The nanobody covers a patch of a cyclase where a strand, short helical stretches and loops meet, mixing charged side chains with prolines and a phenylalanine. All structures and changes in binding described here come from computation, not from measurement.

Target sequence: MHSTLIVARMDPEASLDVARQFAAFDATEMPDRMGTRRRQLFAYRGLYFHLQDFDADNGGELIEEAKSDPRFVRISEDLKPFIQAYDPATWRSPADAMATRFYSWESST

Starting nanobody: DVQLQASGGGSVQAGGSLRLSCVASQNLGDNTFMGWYRQVPGSQRERVALIAGDRTKYAGSVEGRFTISRDNAKNSIYLQMNNLKPEDSAVYYCRAYDNGAYWGQGTQVTVSS

In silico complex, binder last:
């Protein structure tokens, strides 16, 4: 299992709008196409956190292949009014919003 | 510490137009979430329009009739309201969000049939 965490800015009043967009997206076959097994969205004082868990460590490759699907394009565009880069001056690509994992632990059972 | 001043409300007949203005006391940056909200007494406040960067979003009830815009040189956002209807009557508030919410004072819009 591989996980990614995206960090961005979101007005807390947009939380339900964003959740509805992902609920509609997650009701399609797109999560299976992308290898997504779990999605969790968090808000804290104007910060937005998007945690995804994938079946395999090729989630970046599957995401890149899925980016041309009209459903992926549509949700990306529909989210833009609500979700802004954490630091627009340094943002160049989605990878710039990805948090660095600096510790990991899992139970063996 | 950011102060917002809303203006441009008034009375108009149905089908008319108004333009609301909201001036911020300092530059808020292009990517600050800004928007217009409205409230009728006894109802919950409704988001009418949102702007962040070059993206806008509208409530379904006003889409095609209202336009939000931003002029960063004047630290201002605007709401152009066309083809006004009696149900658009409300107190309109501007809001900015950047590490906290800042609200303007309300400006009354009254649309008579």
């Amino acid at each position: 299992m591989h996980s990614t965490l995206i960090v961005a800015r979101m007005d807390p009043e947009a939380s339900l709008d964003v959740a509805r967009q992902f609920a509609a997206f997650d009701a399609t076959e797109m999560p299976d196409r992308m290898g997504t097994r779990r999605r969790q969205l968090f808000a804290y004082r104007g910060l937005y956190f998007h945690l995804q868990d994938f079946d395999a460590d090729n989630g970046g490759e599957l995401i890149e292949e899925a980016k041309s699907d009209p459903r992926f394009v549509r949700i990306s565009e529909d989210l833009k009014p609500f979700i802004q880069a954490y630091d627009p001056a340094t943002w160049r690509s989605p990878a710039d919003a990805m948090a660095t994992r600096f510790y990991s632990w899992e139970s063996s059972t | 510490d950011v102060q917002l001043q809303a203006s441009g409300g008034g009375s108009v007949q149905a089908g008319g137009s108004l333009r609301l203005s909201c001036v911020a006391s300092q530059n808020l940056g292009d990517n600050t979430f800004m928007g217009w909200y409205r409230q009728v007494p006894g109802s919950q406040r409704e988001r009418v329009a949102l702007i962040a960067g070059d993206r806008t979003k509208y409530a379904g009830s006003v889409e095609g009739r209202f336009t939000i815009s931003r002029d960063n040189a004047k630290n201002s956002i605007y709401l152009q309201m066309n083809n006004l209807k009696p149900e658009d009557s409300a107190v309109y508030y501007c809001r900015a969000y950047d590490n906290g919410a800042y609200w303007g004072q309300g400006t009354q819009v009254t649309v008579s049939s």

Numbering runs sequentially along each chain, without an antibody scheme. Every replacement is in the binder, and each round is compared with the parent, the best design so far.

## Round 1: N31Y and K57E

Say we engineer N31Y in CDR1, where asparagine rests on target P88, and K57E in CDR2, where lysine lies against target P81 and F82. Gain, loss, or no real change in binding?

No real change is predicted, and the parent stays. Both positions keep their packing, and Y31 adds a backbone hydrogen bond to target R9. Tolerance of the charge reversal suggests that position 57 contributes mainly through its carbon chain.

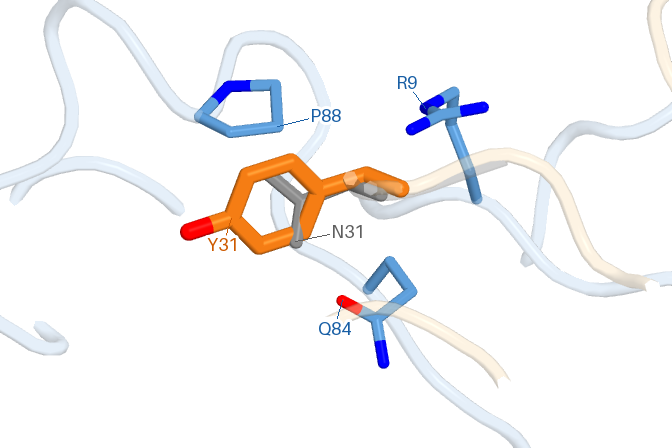
N31Y near target R9, Q84 and P88, with the old side chain gray, the new one orange and target residues blue. Dashes in these pictures mark polar contacts in a single prediction; the description keeps to bonds found in a majority of the models.

## Round 2: F33R

F33 in CDR1 contacts target R9, M10, D11, F82 and Q84. Does F33R improve complementarity?

No, predicted binding worsens, and F33 stays. The variant has no reliable pose. Arginine probably fits poorly where a ring meets nonpolar M10 and F82, and it brings positive charge toward target R9.

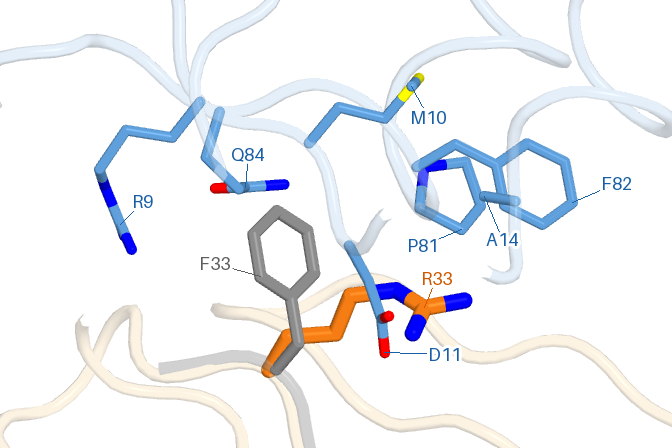
F33R overlaid on the parent's pose, among target R9, M10, D11, F82 and Q84.

## Round 3: F33Q

Suppose F33Q replaces the same ring, between the target's strand and its F82. Would the binder become poorer?

Yes, a poorer binder is predicted, again without a dependable pose, so F33 remains. Glutamine is neutral, so charge cannot explain both losses. The likelier common cause is the missing hydrophobic ring.

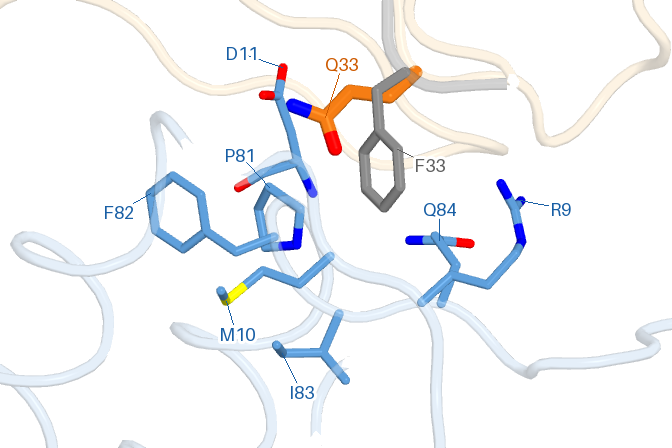
F33Q overlaid on the parent's pose, among target R9, M10, D11, F82 and Q84.

## Round 4: T56V and D98Q

T56 in CDR2 grazes target P81, while D98 in CDR3 forms a salt bridge with target R9. Could T56V with D98Q cost some grip?

No, the modelled grip stays as before, and neither is adopted. V56 still only brushes P81, and Q98 makes no lasting contact. The salt bridge appears dispensable, perhaps because water competes for both charges.

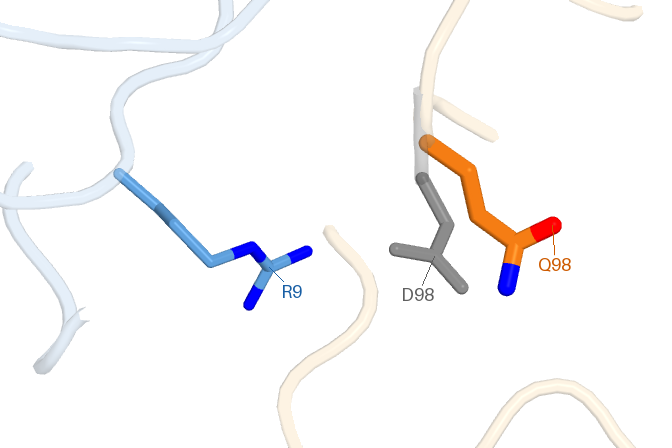
D98Q beside target R9.

## Round 5: Y97I

Y97 in CDR3 lies against target D11, P12 and G46 and hydrogen bonds to the G46 backbone. If the Y97I variant were made, would it lose grip?

Yes, its predicted grip loosens sharply, and Y97 stays. No pose can be trusted. Branched isoleucine probably cannot reproduce the flat face that tyrosine offers to proline and backbone.

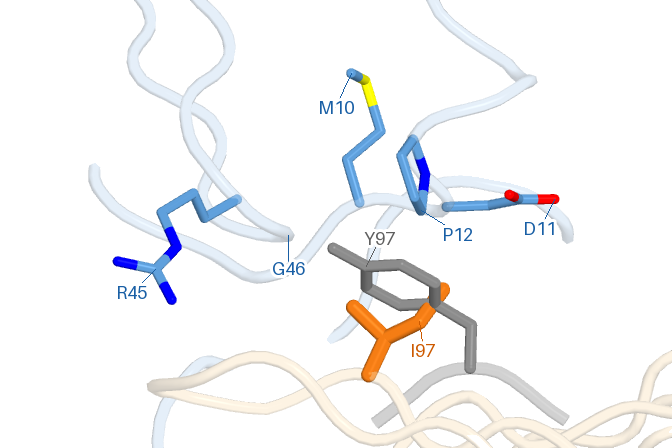
Y97I near target D11, P12, R45 and G46.

## Round 6: R55Y

R55 in CDR2 forms a salt bridge with target E77 and packs against K80 and P81, close to the lysine's like charge. In your opinion, does R55Y push affinity up or down?

Up, by prediction, and this becomes the parent. Y55 keeps the packing but gives up the salt bridge. Elsewhere, binder Y37 now touches target E13, and binder R95 forms a salt bridge with it. Relief of repulsion from K80 plausibly outweighs the lost attraction.

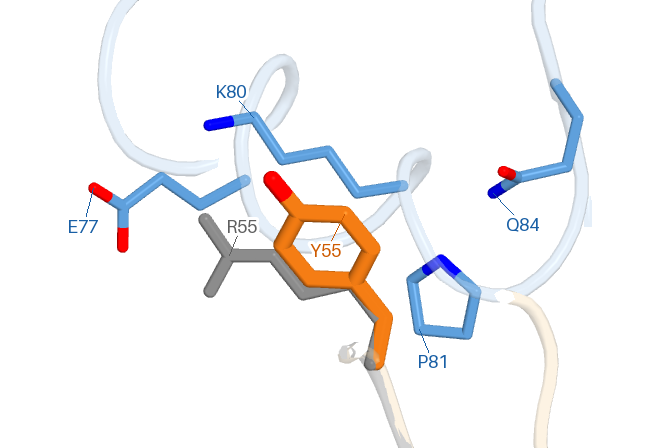
R55Y near target E77, K80 and P81.

## Round 7: Y97R

Say we put Y97R into this parent, replacing the ring that covers target D11, P12 and G46. Gain, loss, or no real change?

A large loss is predicted, with no credible pose, and Y97 is kept. Arginine could in principle pair with D11, yet like isoleucine it lacks an aromatic ring, which seems to matter more.

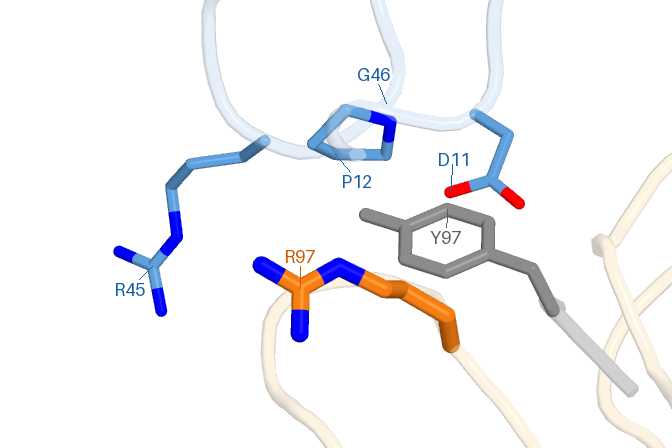
Y97R near target D11, P12, R45 and G46.

## Round 8: D30T and D98Y

In this parent, neither D30 in CDR1 nor D98 in CDR3 holds a steady contact. Does D30T with D98Y improve complementarity?

No, computed binding worsens, and the pair is dropped. Neither new residue engages the target, but binder Y97 loses its hydrogen bond to target G46. A shift in CDR3 is possible, though neither replacement can be singled out.

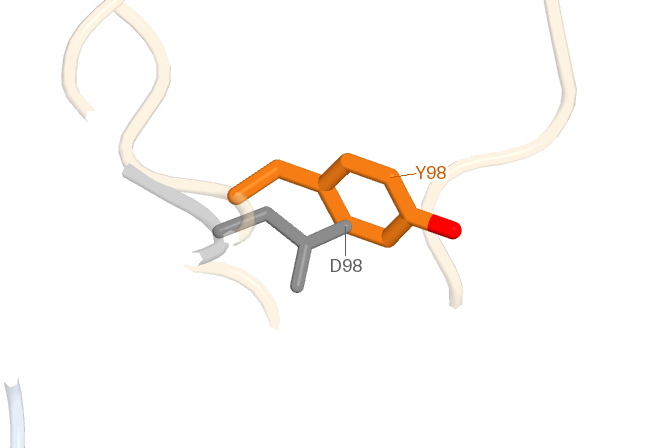
D98Y, with no target residue near enough to draw.

## Round 9: Y55S and R95K

Y55 packs against target K80 and P81. R95 in CDR3 forms salt bridges with target D11 and E13 and also leans on E13. Suppose Y55S and R95K were present: would the binder be poorer?

No, a better one is predicted, and both carry forward. S55 still meets K80 and P81, and K95 keeps both salt bridges without the extra packing. Less bulk may ease the fit, but the credit cannot be divided.

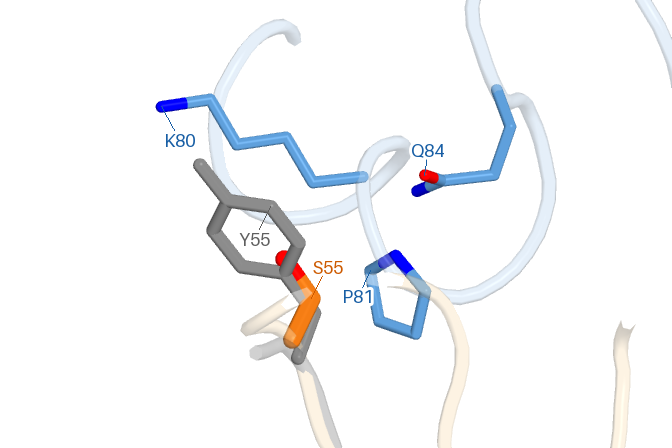
Y55S near target K80, P81 and Q84.

## Round 10: N31S and L50F

N31 now hydrogen bonds to target Q84 and rests on P88, while L50 in CDR2 contacts target P81 and F82. Could N31S with L50F cost some grip?

Yes, the modelled grip loosens greatly, and both are discarded. S31 trades its old contacts for hydrogen bonds to target R9 and packing on Q84, while F50 keeps leucine's partners. Crowding by the ring or loss of asparagine's contacts could be responsible, but the contacts alone do not explain so large a drop.

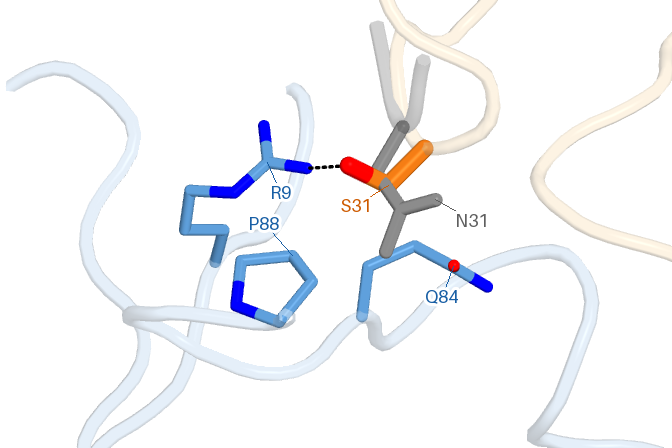
N31S near target R9, Q84 and P88.

## Round 11: S55G

S55 sits against target K80 and P81. If the S55G variant were made, would it lose grip?

No, its predicted grip tightens, making it the parent. G55 scarcely touches either residue, but its neighbours rearrange. Binder D54 gains a salt bridge with K80, and binder F33 and A52 reach P81 as L50 lets go of it. Glycine probably lets CDR2 settle more favorably, so the side chain at 55 seems to have been more obstacle than anchor.

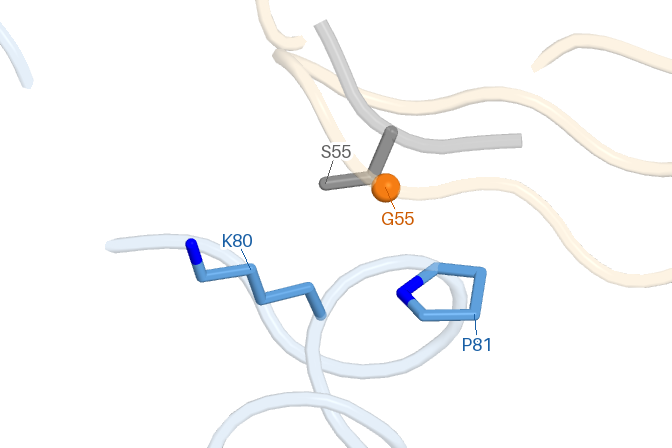
S55G beside target K80 and P81.

## Round 12: G29P

G29 in CDR1 has no stable contact with the target. Would you expect G29P to push affinity up or down?

Neither, the prediction suggests, and G29 stays. P29 also makes no contact, and binder N31 loses its hydrogen bond to target Q84. The loop seems to tolerate a stiffer backbone, and that bond looks expendable.

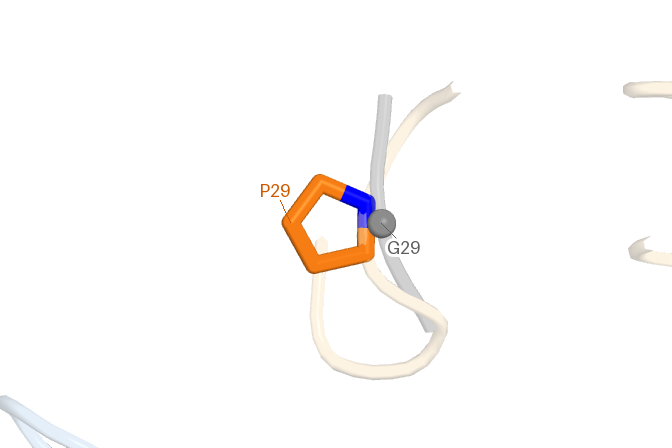
G29P, with no target residue within drawing range.

## Round 13: D98Y

Say we engineer D98Y alone, at a position still lacking a steady partner. Gain, loss, or no real change?

No real change is computed, so D98 remains. The tyrosine finds no lasting contact, and its added surface presumably goes unused.

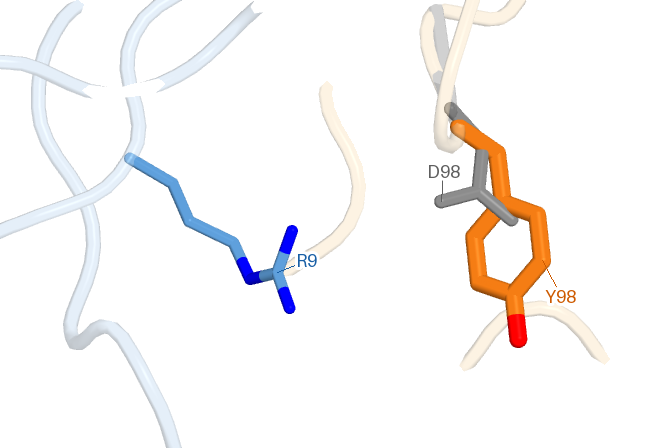
D98Y near target R9.

## Round 14: A52Y

A52 in CDR2 packs against target P81 and Q84, and its backbone hydrogen bonds to Q84. Does A52Y improve complementarity?

No, predicted binding becomes far worse, and A52 is retained. The variant has no convincing pose. Alanine's backbone is already close to the target, so there is probably no room for a ring.

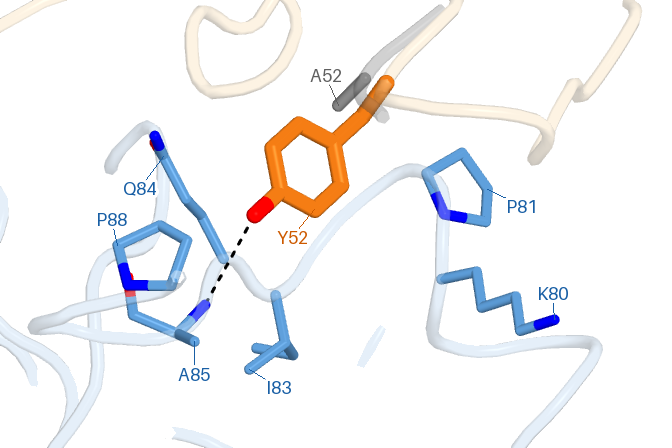
A52Y among target K80, P81, I83, Q84 and P88.

## Round 15: D30T

Suppose D30T alone replaces an aspartate that has no firm hold on the target. Would the binder become poorer?

No, it is predicted to be about as good, and the parent stands. T30 makes no steady contact either. Both replacements from round 8 are thus tolerated singly here, so that loss may reflect their combination or the different parent.

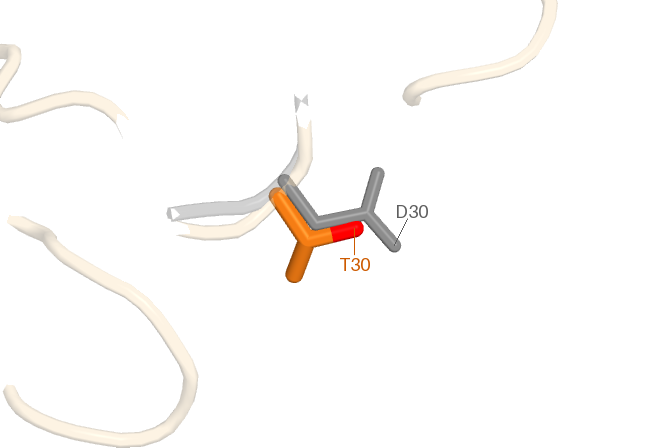
D30T, with no target residue close enough to show.

## Round 16: M34L and D54S

M34 in CDR1 makes no regular contact, whereas D54 in CDR2 packs against target K80 and forms a salt bridge with it. Could M34L with D54S cost some grip?

No, the computed grip holds, and the parent is unchanged. L34 stays out of contact, and S54 only skims K80. Binder D98 regains its salt bridge with target R9, while binder N31 loses its bond to target Q84. These changes may offset one another, or each may be worth little.

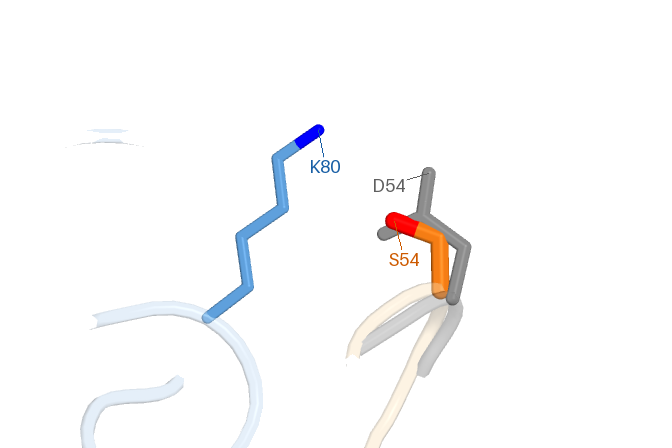
D54S beside target K80.

## Round 17: G100T

G100 in CDR3 does not steadily touch the target. If the G100T variant were made, would it lose grip?

No, its modelled grip stays the same, and G100 is kept. Threonine gains no partner, so this position probably lies outside the working interface.

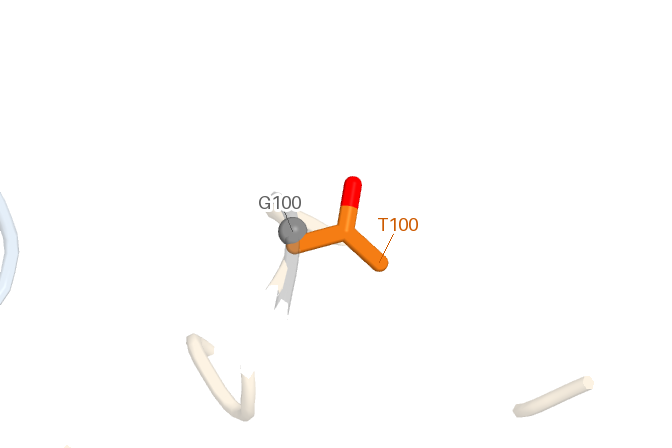
G100T, with no target residue near enough to appear.

## Round 18: Y97F

In this parent, Y97 packs against target D11, P12 and G46 without the earlier hydrogen bond. Do you think Y97F pushes affinity up or down?

Neither direction is predicted, and Y97 stays. Phenylalanine keeps the same packing. Set beside isoleucine and arginine, this suggests that the ring matters and the hydroxyl is optional.

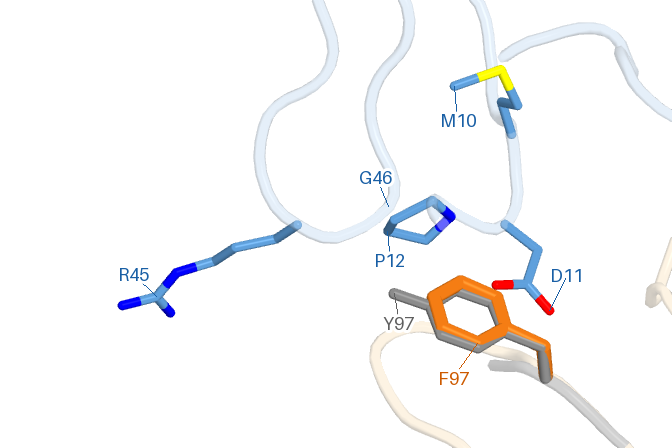
Y97F near target D11, P12, R45 and G46.

## What the target wants

The best design comes from round 11. It differs from the start by R55G and R95K and is predicted to bind far better, with a confidently modelled interface.

Final nanobody: DVQLQASGGGSVQAGGSLRLSCVASQNLGDNTFMGWYRQVPGSQRERVALIAGDGTKYAGSVEGRFTISRDNAKNSIYLQMNNLKPEDSAVYYCKAYDNGAYWGQGTQVTVSS

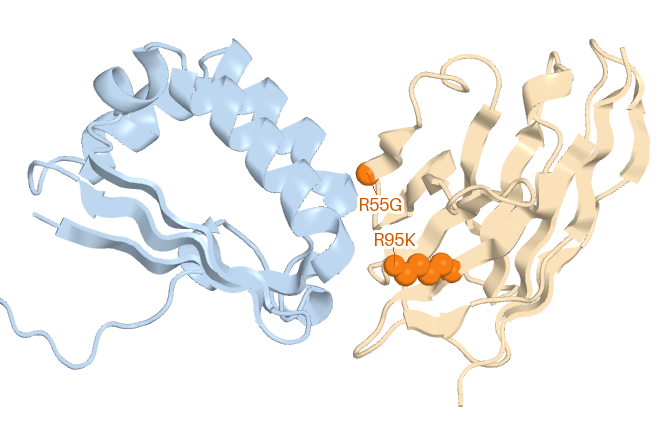
The final complex, with the target pale blue, the binder pale orange and side chains that differ from the start as orange spheres.

The predictions favor two aromatic anchors on the binder: phenylalanine at 33, spanning the target's R9–M10 strand and P81–Q84 stretch, and tyrosine or phenylalanine at 97, over target D11, P12 and G46. They also favor small residues where CDR2 approaches target K80, P81 and Q84, with alanine at 52 and glycine at 55.

The target's acidic side is met by binder K95 at D11 and E13, Y37 at E13, and R47 at D17. Position 95 is only ever occupied by a positive residue, and 37 and 47 are never varied, so their necessity is untested. Binder positions 29, 30, 98 and 100 tolerate the single replacements tried but offer no predicted gain.

The predictions argue against removing either aromatic ring, putting a bulky residue at 52, placing arginine at 55 beside target K80, or combining N31S with L50F.